Student: The surface this antibody Fv covers is a mostly helical patch on an antibiotic biosynthesis monooxygenase from Marinicaulis.

The target sequence: MIVVSGRIVVKEGALKKLRPVMQAMLAASRAEPGCIEYHYGPDLSDPDAFLVLEKWESWETLEAHFEKPHLKAWRAALAGAGLVSRTMWAADERELKEV

The starting Fv: VH: QVQLVQSGAEVKKPGSSVKVSCKASGYNVQYLNLHWVRQAPGQGLEWMGWIITDDGTTQYNEKFKGRVTITADKSTSTAYMELSSLRSEDTAVYYCARLSFLRSYWGQGTTVTVSS VL: DIQMTQSPSSLSASVGDRVTITCKASQNILDYLAWYQQKPGKAPKSLISSAKNLQSGVPSRFSGSGSGTDFTLTISSLQPEDFATYFCQQSFTDPVTFGQGTKVEIK

Predicted starting complex, target first:
């Protein structure tokens, strides 16, 4: 199982304008084959940042995700709104421990 | 290991067609976008199009409009690129590739020579 | 279509030199940029993905930087095996496009 986590910061005020595209992105990504979980959450410490949590069945399903039309639409919206930073990590988790 | 193995070199006459195969192995090909890229002698890389092997969805470079057809057979894990109405400027090495945001895998290339 | 312009087209350098290759996109592509190395008669080899992410098995002397429209590939200490042509590629939108290449020659 592949776990993806990240943090995205956009220009001041841009996140409110992005919300409809973000909701469309969540819905379309959750419908993809091999998507287990797909979440965007607010960063309470920064109103212009949001956190990303994803779970995928395999590297192959995550790789296919990057080429989907809804992801292409999403990155065009980010470029237009003003991306400040994007930090994303993926790991192939083999042992999941409840904490 | 992921491998992309292409069909052998071809010599073609102007006006004919060529069909190059690309067999994928080492994982489930149904989740792959397979890209086709060519490289003329001494030139850079030129993207021709891609196919989603699961449902056969394609996207083509408009430069090749009407001349290129990309197909796949997921039961054999094989993609195909057919280029029609060949001209001498279509002489190139043709690659199939997985051009993932995370990693890339390339076939060994197929030399297509178009000459009278 | 997004044009990818590399600089320089070719260069000559000595073993141990720092080499810098630039790639400019005609529009904002965020970090959707890859770098490839290609040796004569061989398929391209992936070096860098997502502008900055070094691929597995690639020596740490290779690094990528930049975002938006301006990107850089750096070889911190050139080695004899680094004699090759280097390409950038954008995956931000279709059609996928490549830089024209930079040929690195070792003196």
């Amino acid at each position: 199982m592949i776990v993806v986590s990240g943090r995205i910061v956009v220009k001041e005020g841009a996140l409110k304008k992005l919300r409809p595209v973000m909701q469309a992105m969540l819905a379309a990504s959750r419908a993809e084959p091999g998507c287990i979980e797909y979440h965007y959450g607010p960063d309470l410490s920064d109103p212009d940042a949001f956190l990303v949590l994803e779970k995928w069945e395999s590297w192959e399903t995550l790789e296919a995700h990057f080429e989907k039309p809804h992801l292409k639409a999403w990155r065009a919206a980010l470029a237009g709104a003003g991306l400040v930073s994007r930090t994303m990590w993926a790991a192939d988790e083999r042992e999941l421990k409840e904490v | 290991q992921v491998q992309l193995v292409q069909s052998g070199a071809e010599v073609k006459k102007p006006g004919s067609s060529v069909k190059v195969s690309c067999k994928a192995s080492g994982y489930n090909v149904q989740y792959l976008n397979l890209h086709w890229v060519r490289q003329a002698p001494g030139q850079g890389l030129e993207w021709m199009g891609w196919i989603i092997t699961d449902d056969g969805t394609t996207q083509y470079n408009e430069k090749f409009k009407g001349r290129v057809t990309i197909t796949a057979d997921k039961s054999t894990s094989t993609a195909y690129m057919e280029l029609s109405s060949l001209r001498s400027e279509d002489t190139a090495v043709y690659y199939c590739a997985r051009l993932s945001f995370l990693r890339s895998y390339w076939g060994q290339g197929t030399t297509v020579t178009v000459s009278s | 279509d997004i044009q990818m312009t590399q600089s320089p087209s070719s260069l000559s350098a000595s073993v141990g030199d720092r080499v810098t290759i630039t790639c400019k996109a005609s529009q904002n592509i965020l970090d959707y940029l890859a770098w490839y190395q290609q040796k004569p008669g061989k398929a391209p080899k992936s070096l860098i993905s997502s502008a900055k992410n070094l691929q597995s098995g690639v020596p740490s002397r290779f690094s990528g930087s930049g975002s938006g429209t301006d990107f850089t590939l750096t070889i911190s200490s050139l080695q004899p095996e680094d004699f090759a042509t280097y390409f950038c590629q954008q995956s931000f939108t279709d059609p996928v496009t490549f830089g024209q290449g930079t040929k690195v020659e070792i003196k």

Numbering runs sequentially along each chain. How does the binder sit on this patch?

Tutor: All structures and effects here are computed predictions, assessed at the binding interface, rather than measurements. The heavy-chain loops meet the target's acidic E60, E63 and E67, with heavy-chain L102 lying against its W59, L62, E63 and F66. The light-chain loops cover the target's basic K72, R75 and R86 and its nonpolar L78, A79 and L83. Each design is compared with the reference, meaning the best design so far.

Student: What happens with light-chain N28P and D31E, both in CDR-L1?

Tutor: The modelled interface deteriorates. D31 forms a salt bridge with the target's R86, which the longer glutamate only grazes. Proline gives up N28's faint contact with the target's A79, and light-chain L30 leaves the target's R75. Either substitution could be unsettling the loop.

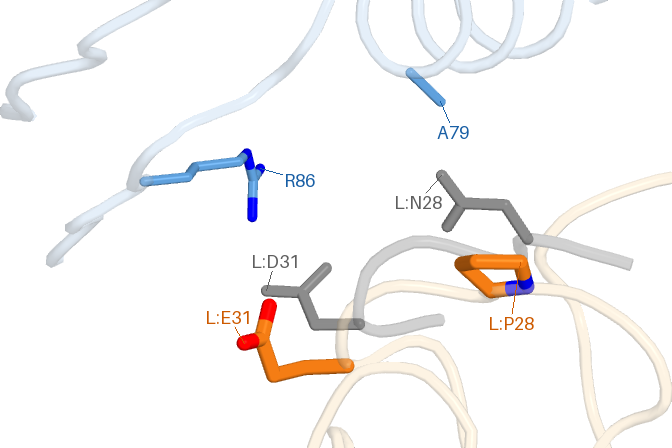
Light-chain D31E and N28P near the target's A79 and R86, with old side chains gray, new ones orange and target residues blue. Throughout, dashed lines are the polar contacts of just the one model drawn; a bond that most other predictions lack is treated as absent in the text.

Student: And heavy-chain T57K, in CDR-H2?

Tutor: It scores about level with the reference. Neither threonine nor lysine keeps in contact with the target, so the added charge appears to have no partner.

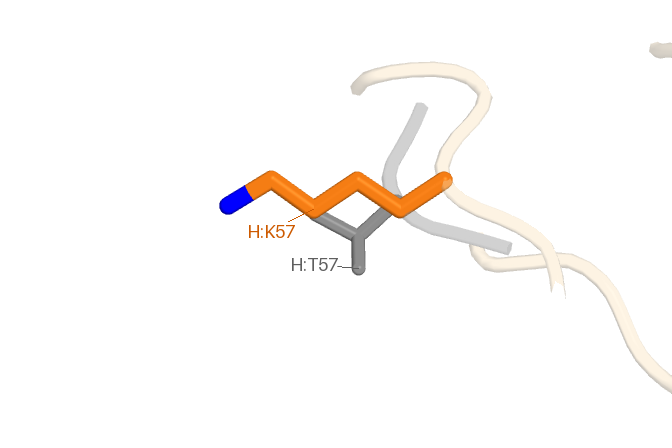
Heavy-chain T57K, with no target residue near enough to draw.

Student: What about heavy-chain N33G, in CDR-H1?

Tutor: Predicted binding is essentially unchanged. N33 rests against the target's E67 and hydrogen-bonds to it, while glycine hardly reaches it. Heavy-chain N28 also loses its backbone hydrogen bond to the target's E60. Heavy-chain W50 now meets E67, which may compensate.

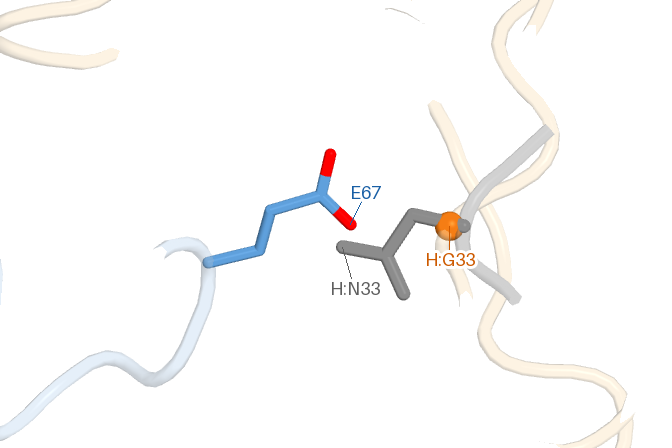
Heavy-chain N33G beside the target's E67.

Student: How does heavy-chain F101L, in CDR-H3, fare?

Tutor: The score hardly moves. Leucine lies against the target's F66 as phenylalanine does, so this contact seems not to require a ring. Heavy-chain N28's backbone bond to the target's E60 disappears again, at no evident cost.

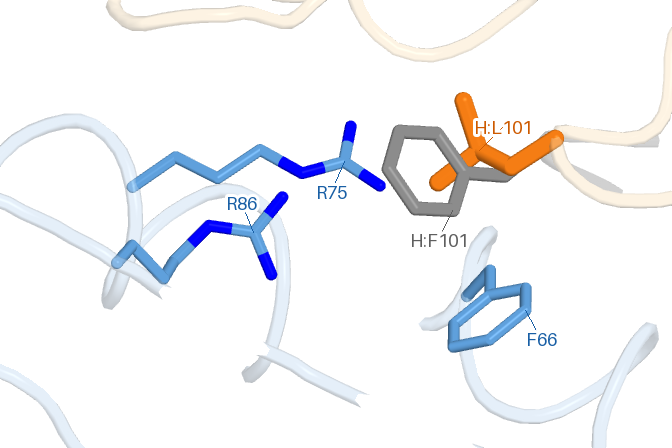
Heavy-chain F101L with the target's F66, R75 and R86.

Student: And next door, heavy-chain S100K?

Tutor: That design scores far below the reference. The small serine fits against the target's E63, but with lysine the complex cannot be placed reliably, so there are no new contacts to interpret. A positive charge might seem suited to a glutamate; my inference is that the long side chain lacks room.

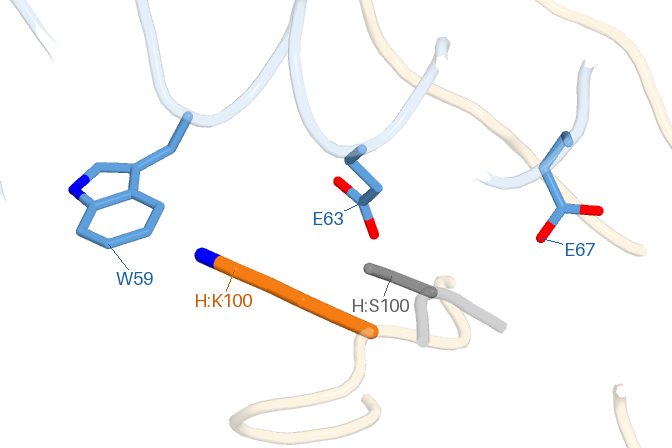
Heavy-chain S100K with the target's W59, E63 and E67.

Student: What does heavy-chain F101Y do?

Tutor: The modelled interface improves. The ring stays against the target's F66, and the added hydroxyl hydrogen-bonds to its R86. Phenylalanine and leucine offer only the nonpolar contact, so that bond is the likely gain. This design becomes the reference.

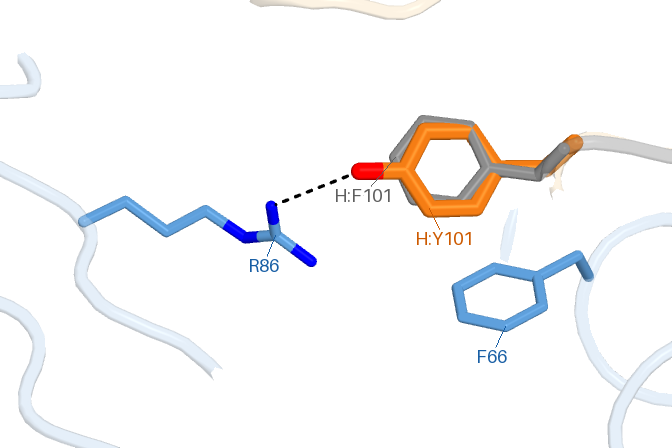
Heavy-chain F101Y with the target's F66 and R86.

Student: Suppose heavy-chain Y31W, in CDR-H1, comes with heavy-chain Y101F.

Tutor: The pair is predicted to bind worse. Tryptophan keeps tyrosine's contacts with the target's E60 and T61 and adds its P33, and heavy-chain S100 gains a hydrogen bond to the target's E63. But F101 cannot bond to R86. Undoing the earlier gain could explain the drop, leaving tryptophan's own effect uncertain.

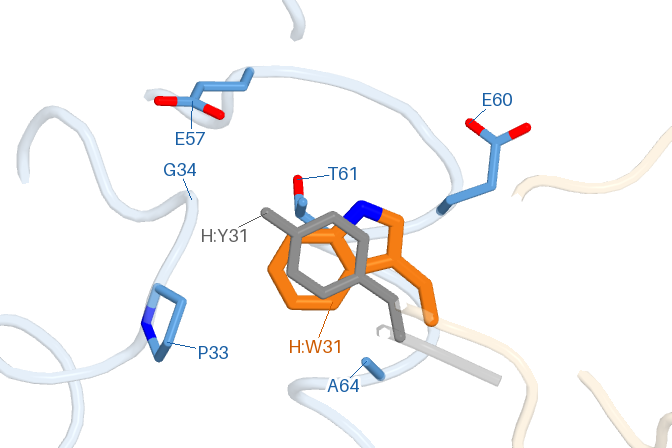
Heavy-chain Y31W near the target's P33, E60 and T61.

Student: How about heavy-chain Y31F with light-chain L30G, in CDR-L1?

Tutor: This design is inferior by the score. F31 retains the target's E60 and T61 and also reaches P33. Glycine, however, gives up L30's contacts with the target's R75, A79 and L83. Uncovering that largely nonpolar surface is a plausible cause, though the substitutions are not separated.

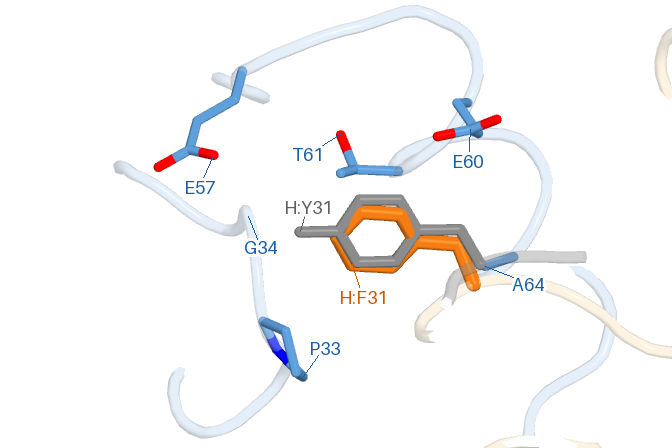
Heavy-chain Y31F near the target's P33, E60 and T61.

Student: What of heavy-chain N28H and N33F, both in CDR-H1?

Tutor: The modelled interface deteriorates sharply. Histidine loses N28's backbone bond to the target's E60. Phenylalanine touches the target's A64 as well as E67, but E67 loses its hydrogen bond from heavy-chain H35 and its salt bridge with heavy-chain R98. Heavy-chain Y27's bond to the target's E63 goes too. The ring may be displacing polar partners, although histidine could share the blame.

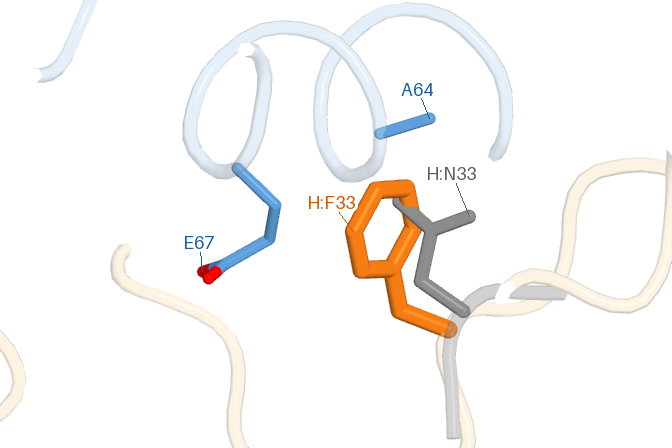
Heavy-chain N33F beside the target's A64 and E67.

Student: And heavy-chain Y101P with light-chain D31Y?

Tutor: Together they score below the reference. Proline still touches the target's F66 but cannot bond to R86. The new light-chain tyrosine lies against the target's L83 and R86, replacing aspartate's salt bridge with a hydrogen bond. R86 thus trades a charged partner and a neutral one for a neutral one alone, which may outweigh the added packing.

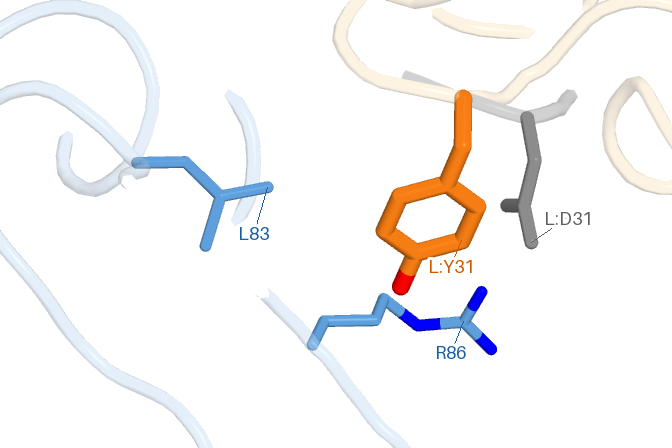
Light-chain D31Y with the target's L83 and R86.

Student: What does heavy-chain N33Y do by itself?

Tutor: It is predicted to bind worse. Tyrosine keeps the contact with the target's E67 and adds a hydrogen bond to its backbone. Yet heavy-chain Y27 loses its bond to E63, and heavy-chain Y31 leaves E60 and T61, while heavy-chain V29 meets E60 instead. Since glycine is tolerated at 33, I infer that a bulky ring there shifts the loop unfavorably.

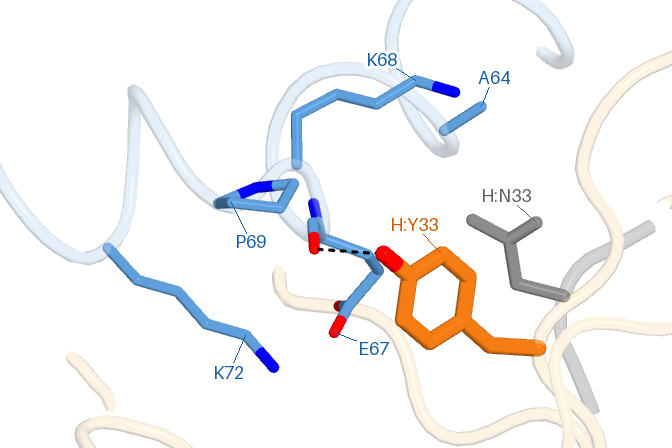
Heavy-chain N33Y near the target's A64, E67 and K68.

Student: What about heavy-chain Y27G, in CDR-H1, with light-chain D31N?

Tutor: The design is far inferior by the score. Glycine removes Y27's contact with the target's E60 and its hydrogen bond to E63. Uncharged asparagine only brushes the target's R86, where aspartate makes a salt bridge. Both chains lose a hold, and a new bridge from heavy-chain R103 to E60 does not make up for it.

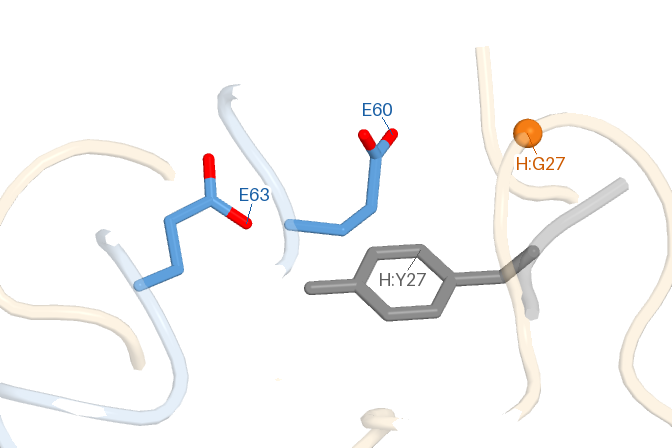
Heavy-chain Y27G with the target's E60 and E63.

Student: And heavy-chain Y31E alone?

Tutor: The modelled interface deteriorates. Glutamate keeps tyrosine's contact with the target's T61 but loses E60, although heavy-chain R103 gains a salt bridge there. Replacing a broad ring with a negative charge probably suits this acidic surface poorly.

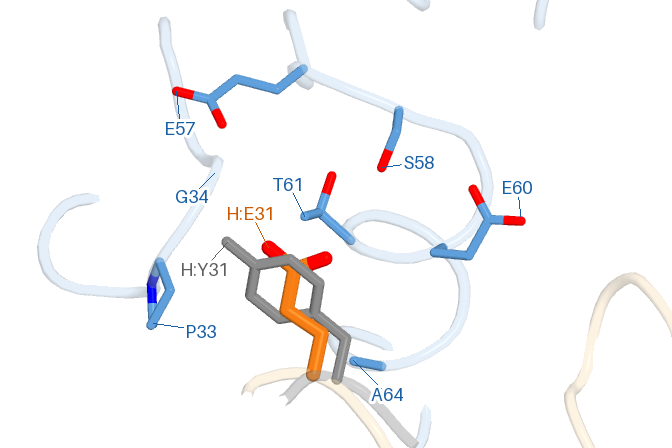
Heavy-chain Y31E near the target's E57, E60 and T61.

Student: How do heavy-chain R98Y, in CDR-H3, and light-chain L30I fare?

Tutor: They score above the reference and are both carried forward. Y98 has no lasting target contact, so R98's salt bridges with the target's E63 and E67 vanish. CDR-H1 rearranges: heavy-chain L32 meets E63 and A64, and heavy-chain N33 gains a backbone hydrogen bond to E67, while Y27 leaves E60 and E63 and Y31 leaves E60. Light-chain I30 keeps the target's A79 and L83 but drops R75. This comparison cannot tell which substitution helps.

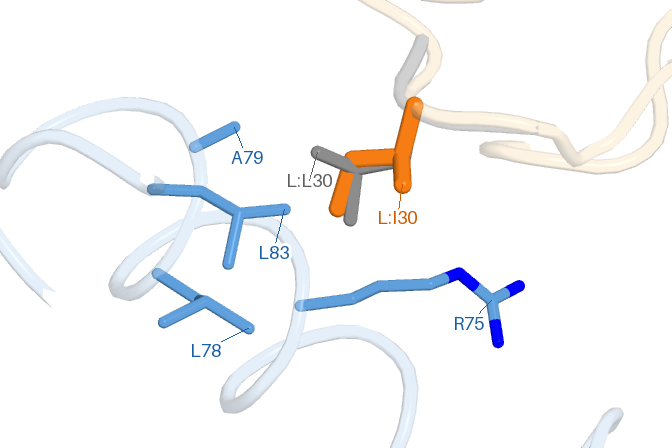
Light-chain L30I with the target's R75, L78, A79 and L83.

Student: What if heavy-chain Y98R restores the arginine, with light-chain I30 still in place?

Tutor: The two designs score about the same, so the reference keeps Y98. Arginine recovers its bridges to the target's E63 and E67, and CDR-H1 returns to its earlier contacts. The two arrangements appear equivalent, which points to light-chain L30I as the source of the previous gain. The contacts do not show why isoleucine is preferred.

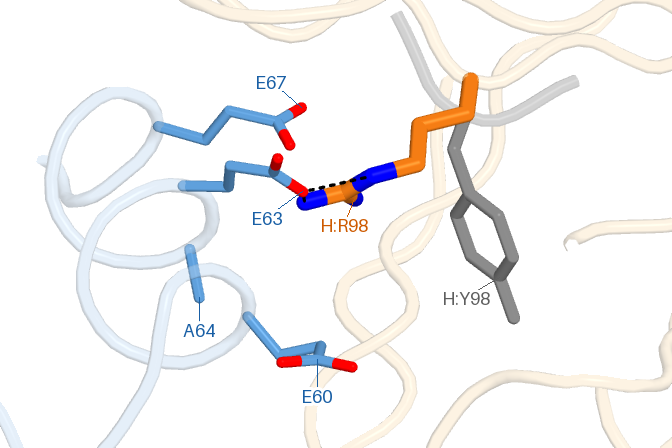
Heavy-chain Y98R with the target's E60, E63, A64 and E67.

Student: What about heavy-chain L99R, in CDR-H3, with light-chain D31E?

Tutor: That design is predicted to bind far worse. Arginine forms a salt bridge with the target's E67, which leucine only skims, and E31 keeps the bridge to R86. Heavy-chain Y101 and L102 gain backbone bonds to the target's E63. However, Y101 loses its bond to R86, L102 leaves the target's L62, and heavy-chain N33 loses its backbone bond to E67. CDR-H3 seems to be pulled out of position, though either substitution could contribute.

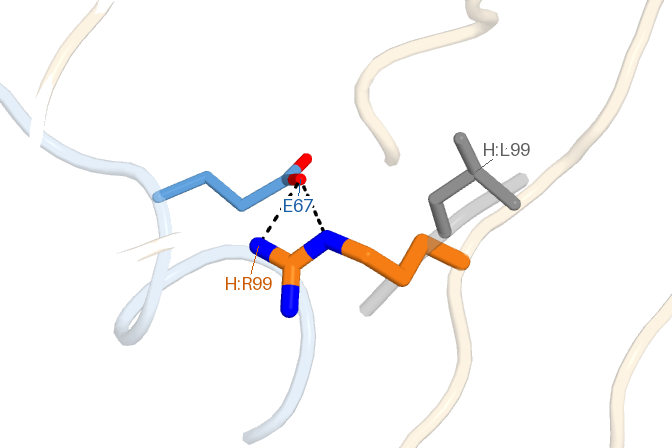
Heavy-chain L99R beside the target's E67.

Student: And heavy-chain I52L, in CDR-H2, with heavy-chain Y101S?

Tutor: The result is inferior by the score. Either residue at 52 scarcely reaches the target's K68. Serine still touches F66, but its hydroxyl makes no bond to R86, presumably because the side chain is too short. Light-chain Y32 leaves F66 and bonds to R86 instead, and heavy-chain S100 loses its bond to E63. The contacts make Y101S the likelier cause.

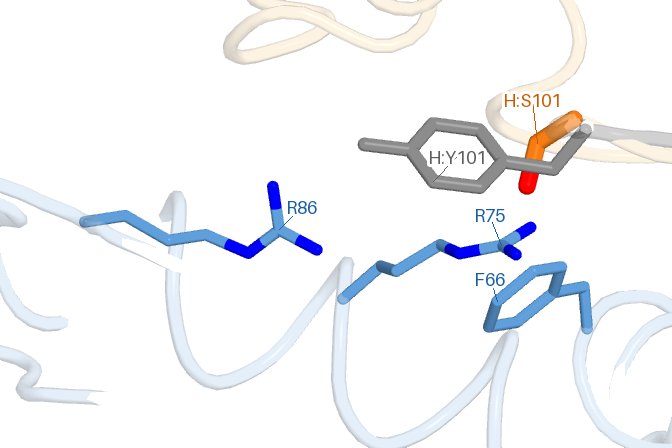
Heavy-chain Y101S with the target's F66, R75 and R86.

Student: What does heavy-chain R103Q, in CDR-H3, do?

Tutor: The modelled interface holds about steady, and the reference keeps arginine. Its salt bridges with the target's E60 and E63 give way to side-chain and backbone hydrogen bonds with E63, while heavy-chain N33 loses its backbone bond to E67. A neutral donor appears sufficient here.

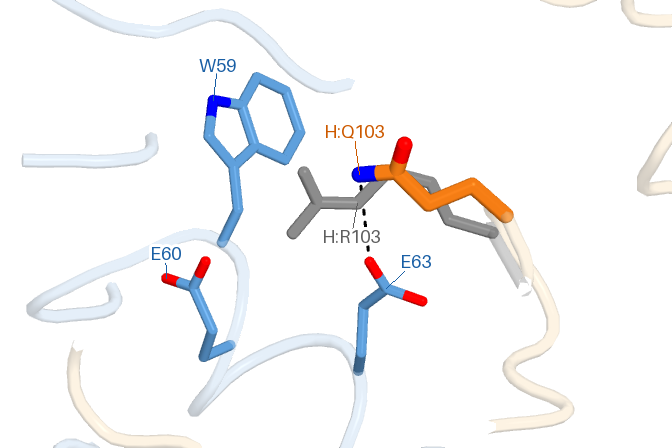
Heavy-chain R103Q with the target's W59, E60 and E63.

Student: Which design is best overall?

Tutor: The one carrying heavy-chain R98Y and F101Y with light-chain L30I. It scores far above the start, and its interface is predicted with confidence.

Its sequence: VH: QVQLVQSGAEVKKPGSSVKVSCKASGYNVQYLNLHWVRQAPGQGLEWMGWIITDDGTTQYNEKFKGRVTITADKSTSTAYMELSSLRSEDTAVYYCAYLSYLRSYWGQGTTVTVSS VL: DIQMTQSPSSLSASVGDRVTITCKASQNIIDYLAWYQQKPGKAPKSLISSAKNLQSGVPSRFSGSGSGTDFTLTISSLQPEDFATYFCQQSFTDPVTFGQGTKVEIK

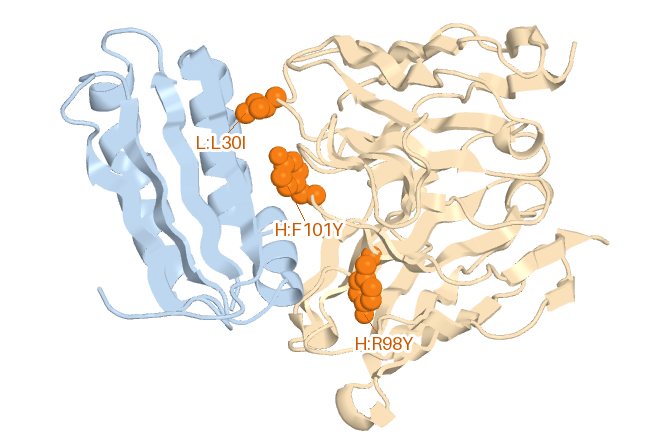
The whole final complex, with the target pale blue, the binder pale orange and side chains that differ from the start as orange spheres.

Student: So what does this target want from a binder?

Tutor: The predictions favor tyrosine at heavy-chain 101, covering the target's F66 while bonding to R86, and isoleucine at light-chain 30, against the target's A79 and L83. Aspartate at light-chain 31 is worth keeping for R86: every replacement comes in a lower-scoring design, though always with another substitution.

Heavy-chain L102 fills the surface around the target's W59, L62 and F66. The backbones of light-chain S91 and F92 bond to the target's R75, and light-chain D94 pairs with its K72. These carry much of the modelled interface, but no substitution tests them.

Along the target's E60, E63 and E67, fit seems to matter more than positive charge, since either heavy-chain arginine, at 98 or 103, can be exchanged with little effect. The predictions favor small residues at heavy-chain 33 and 100, and argue against a ring at 33, lysine at 100 or glutamate at heavy-chain 31. Less certainly, because they appear only in pairs, they also discourage arginine at heavy-chain 99 and glycine at heavy-chain 27 or light-chain 30.